# Side-chain changes in a minibinder against an NFACT RNA-binding domain-containing protein

The target was an NFACT RNA-binding domain-containing protein from a viral metagenome.

Target sequence: MKTQVIYIPSLKCEVTYTIGQNASDNDAIIDAAGPNDIWFHVNNKPSCHVIATVPDDINRSDIKYIVSQGVVLCKKNSYPSEKKLPILFTRVKNIQKTSKPGQVFIPEDCQSIKVC

Starting binder sequence: MKLAIPADAESPEGRRAMAKSIVDFFRDRGEKALRKFLKSSDFKEMLENFKDENKEQFLKDIEEFLKQ

A model of the two together, with the target as the first chain:
Amino acid sequence: MKTQVIYIPSLKCEVTYTIGQNASDNDAIIDAAGPNDIWFHVNNKPSCHVIATVPDDINRSDIKYIVSQGVVLCKKNSYPSEKKLPILFTRVKNIQKTSKPGQVFIPEDCQSIKVC
Amino acid sequence: MKLAIPADAESPEGRRAMAKSIVDFFRDRGEKALRKFLKSSDFKEMLENFKDENKEQFLKDIEEFLKQ
Repeated sequence: MKTQVIYIPSLKCEVTYTIGQNASDNDAIIDAAGPNDIWFHVNNKPSCHVIATVPDDINRSDIKYIVSQGVVLCKKNSYPSEKKLPILFTRVKNIQKTSKPGQVFIPEDCQSIKVC
Repeated sequence: MKLAIPADAESPEGRRAMAKSIVDFFRDRGEKALRKFLKSSDFKEMLENFKDENKEQFLKDIEEFLKQ
């Protein structure tokens, strides 16, 4: 797994993004994450997992800045040449793991998509 | 329910493991829930990313694991 600490000007703070490099990493970063951290995956395609560590004191209106950076990282680390790529994201607490490492289910009412 | 497609779904071995894990996930939830998922728009959208030959084999693998 790899870690990127990104300064987000709109938040005036750094946010840590953790990127899984294989199925074991993808399970491990979910297990280590807090329930309100944000998970990212390319919609309907094989993909790395990206998790943003959300600061406890973040305003709800500022989550969009964390999401915007997370979708860019997910695309860059999965399909960097794609021009428009829908990225699925949700809070880690909404993820339901399967018996296969790196394979998860997301309930319908917890699915969010952002194209980048 | 949407499935996040694992990175190894590009290989036959990964797709077969994916089919098994779907069946295993729904085994605790019941066959009715599995059938609902298999008819869902989420599952159909996922299958649109498969080549036709791989789609047929994936569905056969799901049925095989259901019998176990």

All structures and binding outcomes described here were computed by a predictive model, and none was measured.

## A4L

The A4L change, in the binder's strand, was predicted to weaken binding relative to the starting design, which remained the baseline. Ala4 rested against the target's Trp39 and His41 while its backbone hydrogen-bonded to that of Val104. Leucine kept these contacts and added packing against target Val104 and Ile106, but other contacts disappeared, including the backbone hydrogen bond from binder Ile5 to target His41. The larger side chain probably unsettled a close fit.

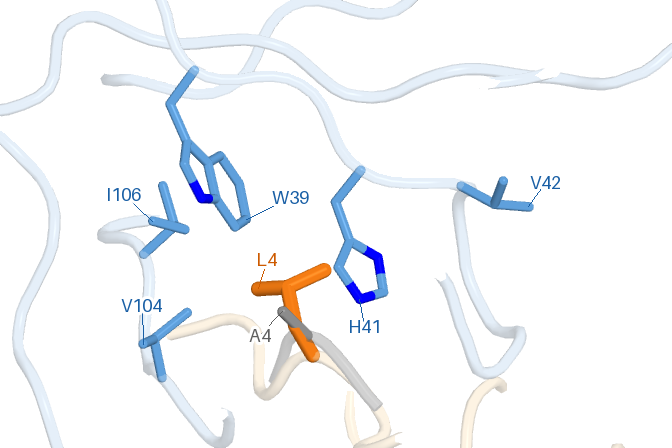
A4L, with the old side chain in gray, the new one in orange, and target residues including Trp39, His41, Val104 and Ile106 in blue. Here and below, any dashes link polar atoms that lie close in one sampled model; the text goes by what most predictions agree on, which may be fewer bonds.

## A17E

In the binder's first helix, A17E was predicted to be advantageous. Alanine had simply lain against the target's Lys100, whereas glutamate kept that packing and added a salt bridge. Lys100 already paired with binder Asp8 in the starting design, and more negative charge around this lysine plausibly explained the gain. This mutant became the baseline.

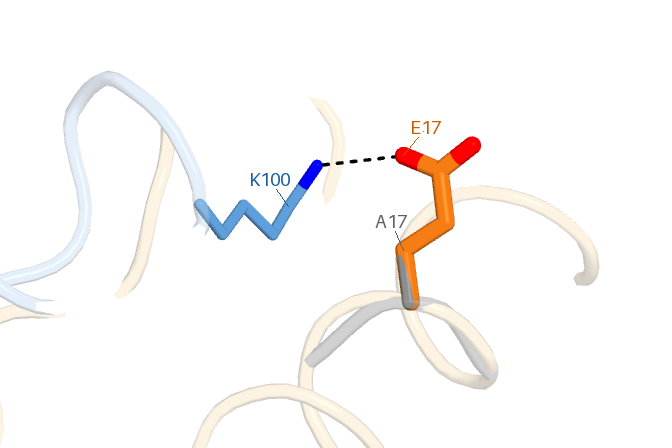
A17E beside target Lys100.

## E45Y

Binding was predicted to weaken with E45Y, in the binder's third helix. Glu45 only grazed the target's Asn44, while tyrosine packed against it. Binder Lys2 picked up a hydrogen bond to that asparagine, but binder Asp42 lost its bond to target Gln111. The closer packing apparently did not make up for that loss or for removing the acid, and the change was dropped.

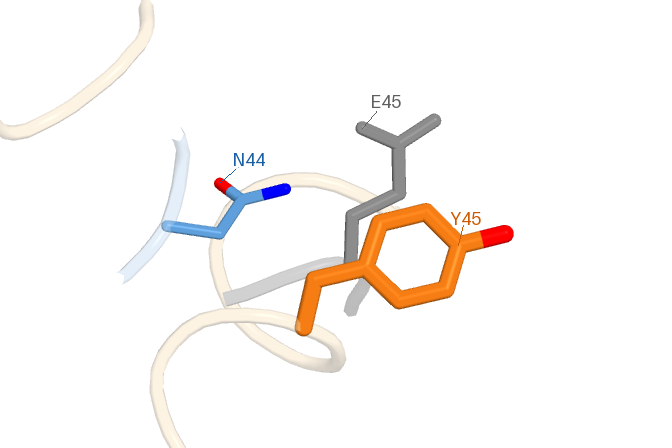
E45Y beside target Asn44.

## F37M

The F37M mutant was predicted to be tolerated, with binding about level with the baseline. From the binder's second helix, methionine leaned on the target's Phe105 just as phenylalanine had, suggesting that a nonpolar side chain could serve here without a ring. Binder Lys2 gained packing against target Asn43, and binder Met1 lost touch with target Pro107. With no net gain, Phe37 stayed.

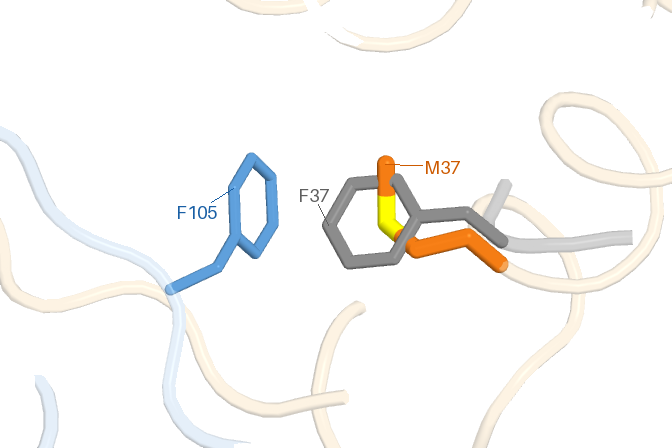
F37M and target Phe105.

## A9S

Predicted binding was essentially unchanged by A9S, in the loop after the binder's strand. Alanine and serine alike only brushed the target's Pro46, and the added hydroxyl found no partner on the target. The baseline kept Ala9.

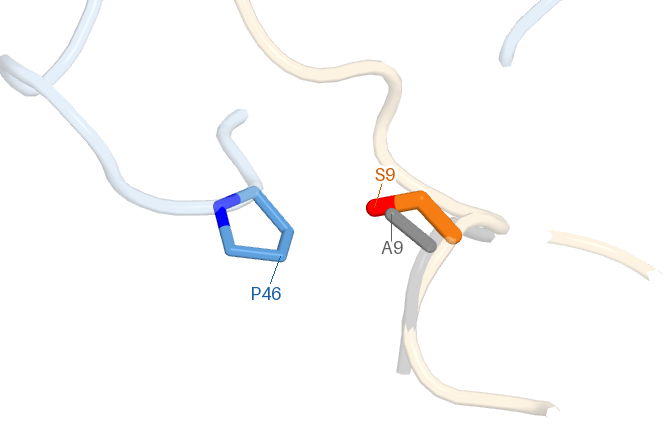
A9S near target Pro46.

## L3R

L3R, in the binder's strand, was predicted to be severely damaging and was discarded. Leu3 had nestled against the target's Gln103 and Phe105, but with arginine the binder could not be placed reliably on the target. A long, charged side chain was probably a poor match for the nonpolar surface of Phe105.

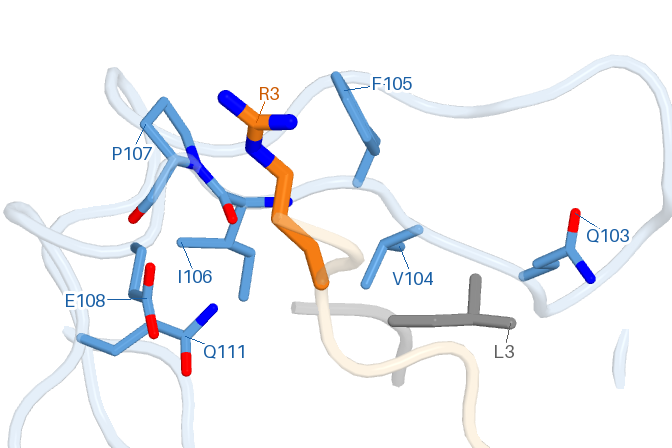
L3R with target residues Gln103 through Glu108 and Gln111.

## E45R

Reversing a charge in the binder's third helix with E45R was predicted to weaken binding. Arginine, like glutamate, hardly reached the target's Asn44. Binder Asn49 gained packing against target Lys45, but the hydrogen bond from binder Asp42 to target Gln111 vanished, as it had with tyrosine. The direct contacts did not explain the result, so Glu45, which was retained, may have helped indirectly through its charge.

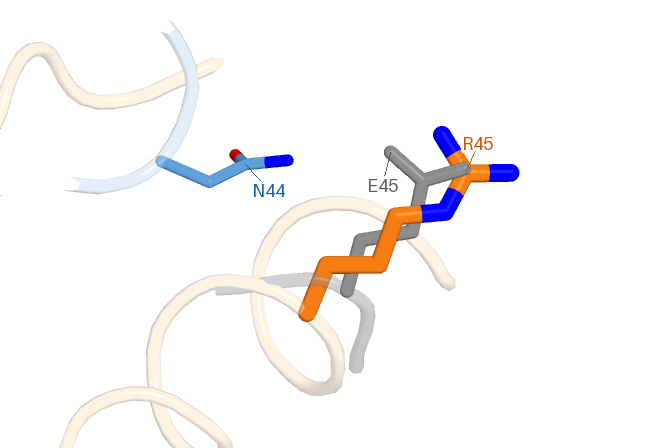
E45R near target Asn44.

## P6Q

The P6Q change was predicted to weaken binding greatly. Pro6, in the loop just beyond the binder's strand, had sat against the target's Lys100 and Gln103, and the glutamine mutant yielded no trustworthy bound arrangement. Proline offers a compact packing surface and restricts the backbone, and losing either property could have mattered. Pro6 was kept.

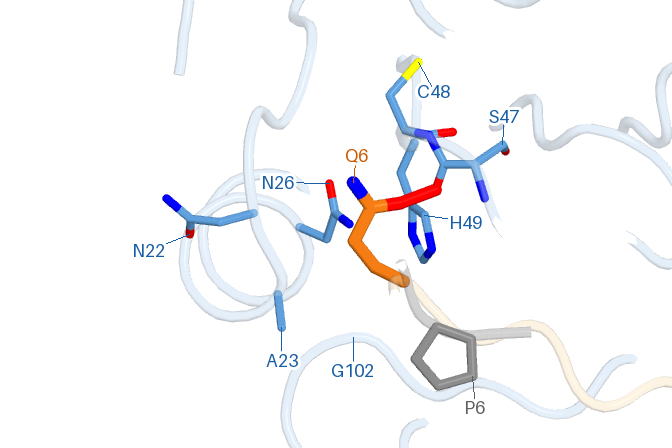
P6Q with target residues including Asn22, Ala23, Asn26, Ser47 and Gly102.

## I5P

At the start of the same binder loop, I5P was predicted to strengthen binding. Proline preserved isoleucine's packing against the target's Asn44, Lys45 and Pro46, though not its backbone hydrogen bond to His41. Binder Lys2 and Arg29 recovered hydrogen bonds to target Asn44 and Gln96, respectively, and binder Asn49 met target Lys45, while binder Met18, Ser21 and Phe25 each gave up some packing.

This mixed exchange offered no clear explanation, although proline may have held the loop in a shape suited to the target. The change joined A17E in the baseline.

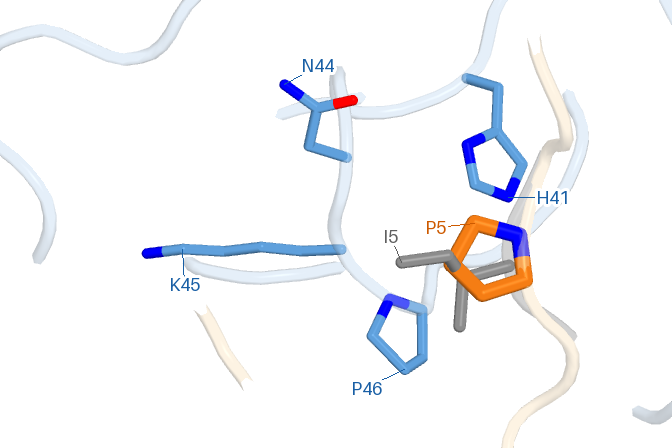
I5P with target His41, Asn44, Lys45 and Pro46.

## S21G

Removing a side chain from the binder's first helix with S21G was predicted to be advantageous. Serine's hydrogen bond to the target's Gln103 was lost, and glycine only skimmed Thr98, Ser99, Lys100 and Gln103. However, the backbone of binder Met18 now bonded to Gln103, and binder Pro5 gained packing and a backbone hydrogen bond with target His41.

Glycine usually costs a helix some stability, but here it may have let the binder settle more closely. The bond from binder Asp42 to target Gln111 also disappeared, so it was evidently not essential. S21G was carried forward with I5P and A17E.

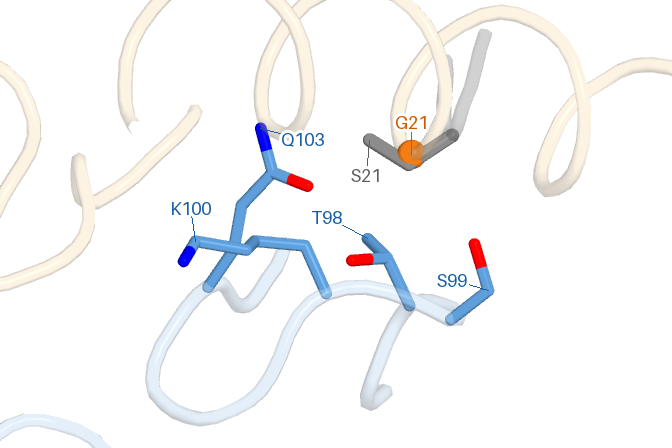
S21G with target Thr98, Ser99, Lys100 and Gln103.

## F50Y

F50Y was predicted to be tolerated, leaving binding about the same. At this loop position after the binder's third helix, neither phenylalanine nor tyrosine made lasting contact with the target, so the extra hydroxyl presumably had little to offer. The baseline stood.

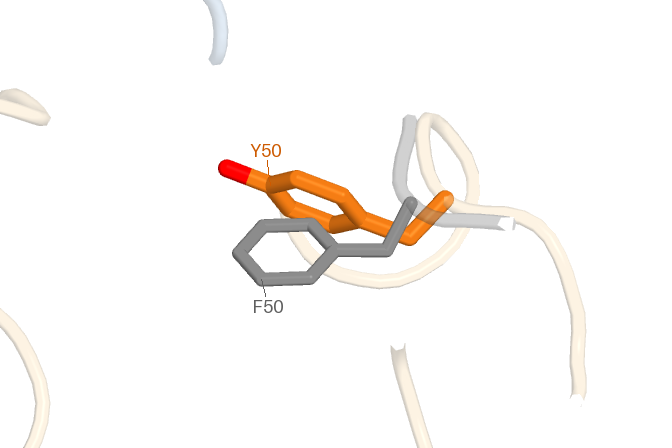
F50Y, with no target residue close enough to be drawn.

## K2F

Binding was predicted to weaken sharply with K2F, in the binder's strand. Lys2 had hydrogen-bonded to the target's Asn43 and Asn44, lain along Leu88 and Gln111, and paired its backbone with that of Ile106. The mutant had no dependable position on the target and was set aside. Lysine combines a nonpolar stem with a hydrogen-bonding tip, and a rigid phenyl ring probably could not fill both roles.

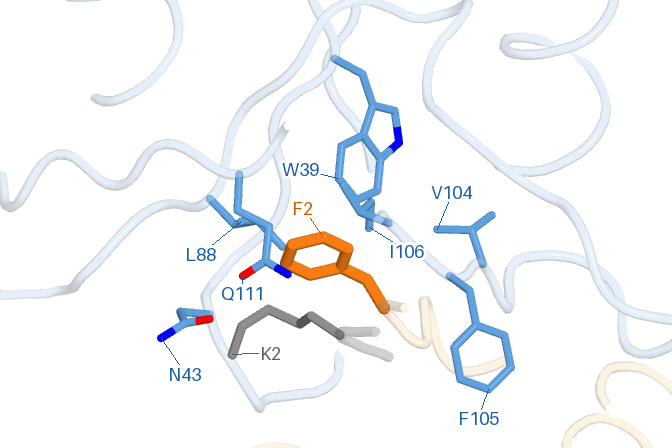
K2F laid onto the baseline's pose, with target residues including Asn43, Leu88, Ile106 and Gln111.

## A4K

The strand change A4K was predicted to be highly damaging. Where alanine had fitted against the target's Trp39 and His41, lysine left no convincing complex. Taken with the leucine mutant, this suggested a site with little spare room, where burying a charge added a further penalty. The binder kept Ala4.

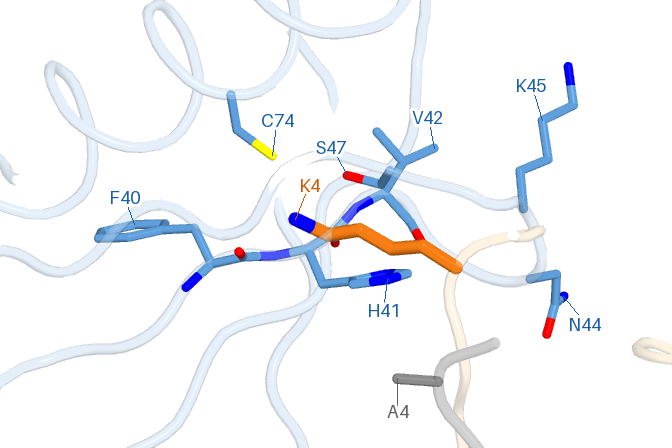
A4K laid onto the baseline's pose, with target residues including Phe40, His41, Val42 and Asn44.

## M1E

At the binder's amino terminus, M1E was predicted to weaken binding by a wide margin. Methionine had covered the target's Phe105 and Pro107, whereas glutamate held only Phe105, and the binder shifted on the target. Packing was also lost between binder Lys2 and target Gln111, and between binder Asp24 and target Ser99. A carboxylate probably suited neither this nonpolar patch nor the target's nearby Glu108, and the change was not kept.

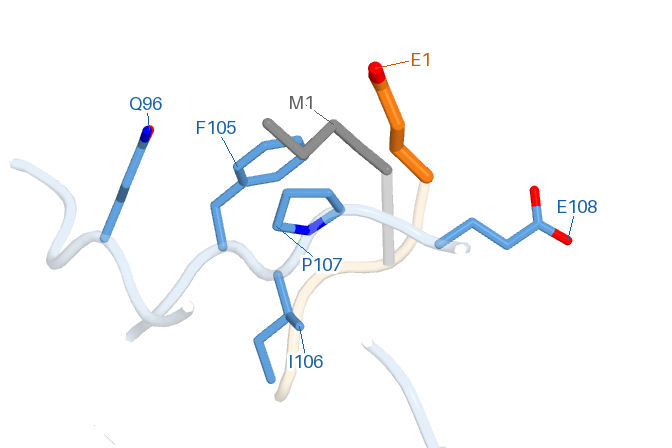
M1E with target residues including Phe105, Pro107 and Glu108.

## D24P

D24P, within the binder's first helix, was predicted to be very damaging. Asp24 had both touched and hydrogen-bonded to the target's Ser99, while proline made no consistent contact. Binder Glu45 engaged target Asn44, but binder Lys2 lost its hydrogen bond to that residue. Proline lacks the backbone amide hydrogen that a helix relies on, so distortion may have compounded the loss at Ser99. Asp24 remained.

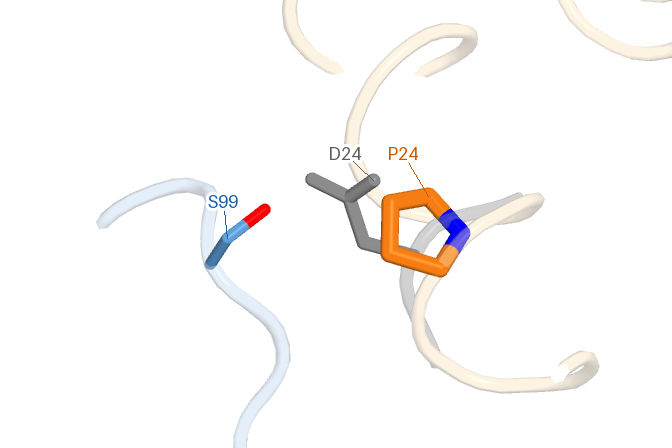
D24P near target Ser99.

## M1Y

Placing an aromatic residue at the binder's terminus with M1Y was predicted to be tolerated, with no clear gain. Tyrosine retained methionine's contacts with the target's Phe105 and Pro107, reached Ile106, and formed a hydrogen bond with Glu108 involving the backbone. Binder Pro6 also met target Gly102. Unlike glutamate, the ring seemed to supply the nonpolar surface this patch needed, but the extra contacts brought no predicted benefit, and Met1 stayed.

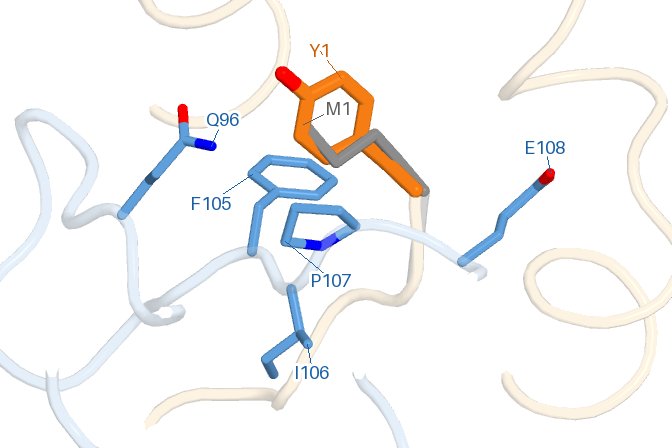
M1Y with target Gln96, Phe105, Ile106, Pro107 and Glu108.

## R29L

The R29L change, in the binder's first helix, was predicted to be roughly neutral. Leucine gave up arginine's hydrogen bond to the target's Gln96 and found no stable contact of its own, while binder Pro5 lost its packing against target Asn44. The hydrogen bond apparently contributed little, as is common when water competes for polar groups. The baseline was left as it was.

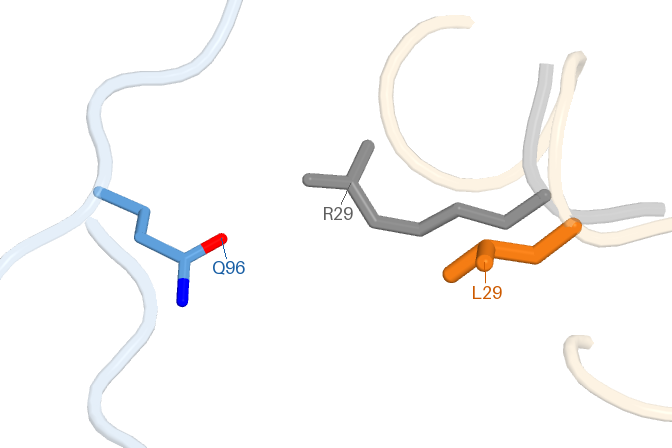
R29L near target Gln96.

## The resulting design: I5P, A17E and S21G

The best design combined I5P, A17E and S21G, which together were predicted to strengthen binding greatly over the starting design.

Final binder sequence: MKLAPPADAESPEGRREMAKGIVDFFRDRGEKALRKFLKSSDFKEMLENFKDENKEQFLKDIEEFLKQ

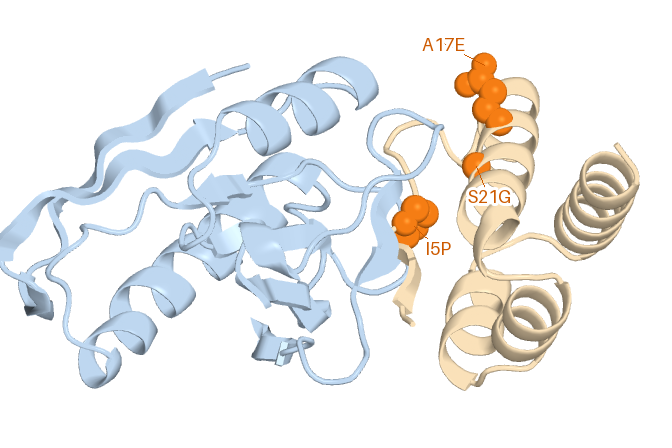
The whole final complex, with the target in pale blue, the binder in pale orange, and the changes I5P, A17E and S21G as orange spheres.

## What the predictions favored for this target

The predictions favored a short binder strand paired with the backbone of the target's Val104 and Ile106. Along it, binder position 2 suited a long side chain with a hydrogen-bonding tip, position 3 a nonpolar one, and position 4 a small one against target Trp39 and His41. Prolines were preferred at binder positions 5 and 6, perhaps because they stiffened the loop while packing against the target.

The target's Phe105 was surrounded by binder Met1, Leu3, Phe25, Phe26 and Phe37. This cluster accepted other largely nonpolar side chains, with tyrosine at position 1 or methionine at 37, while Phe25 and Phe26 were never varied. Facing the target's loop around Ser99 and Lys100, the favored binder had acids at positions 8 and 17 for the lysine, glycine at 21, and a hydrogen-bonding aspartate at 24. Binder positions 9, 29 and 50 were indifferent to the changes tried.

The predictions argued against introducing charge beside target Phe105, an aromatic ring at binder position 2, bulk at 4 or proline at 24, and against replacing binder Pro6 or Glu45. They favored a close backbone fit and matching chemistry over simply adding contacts.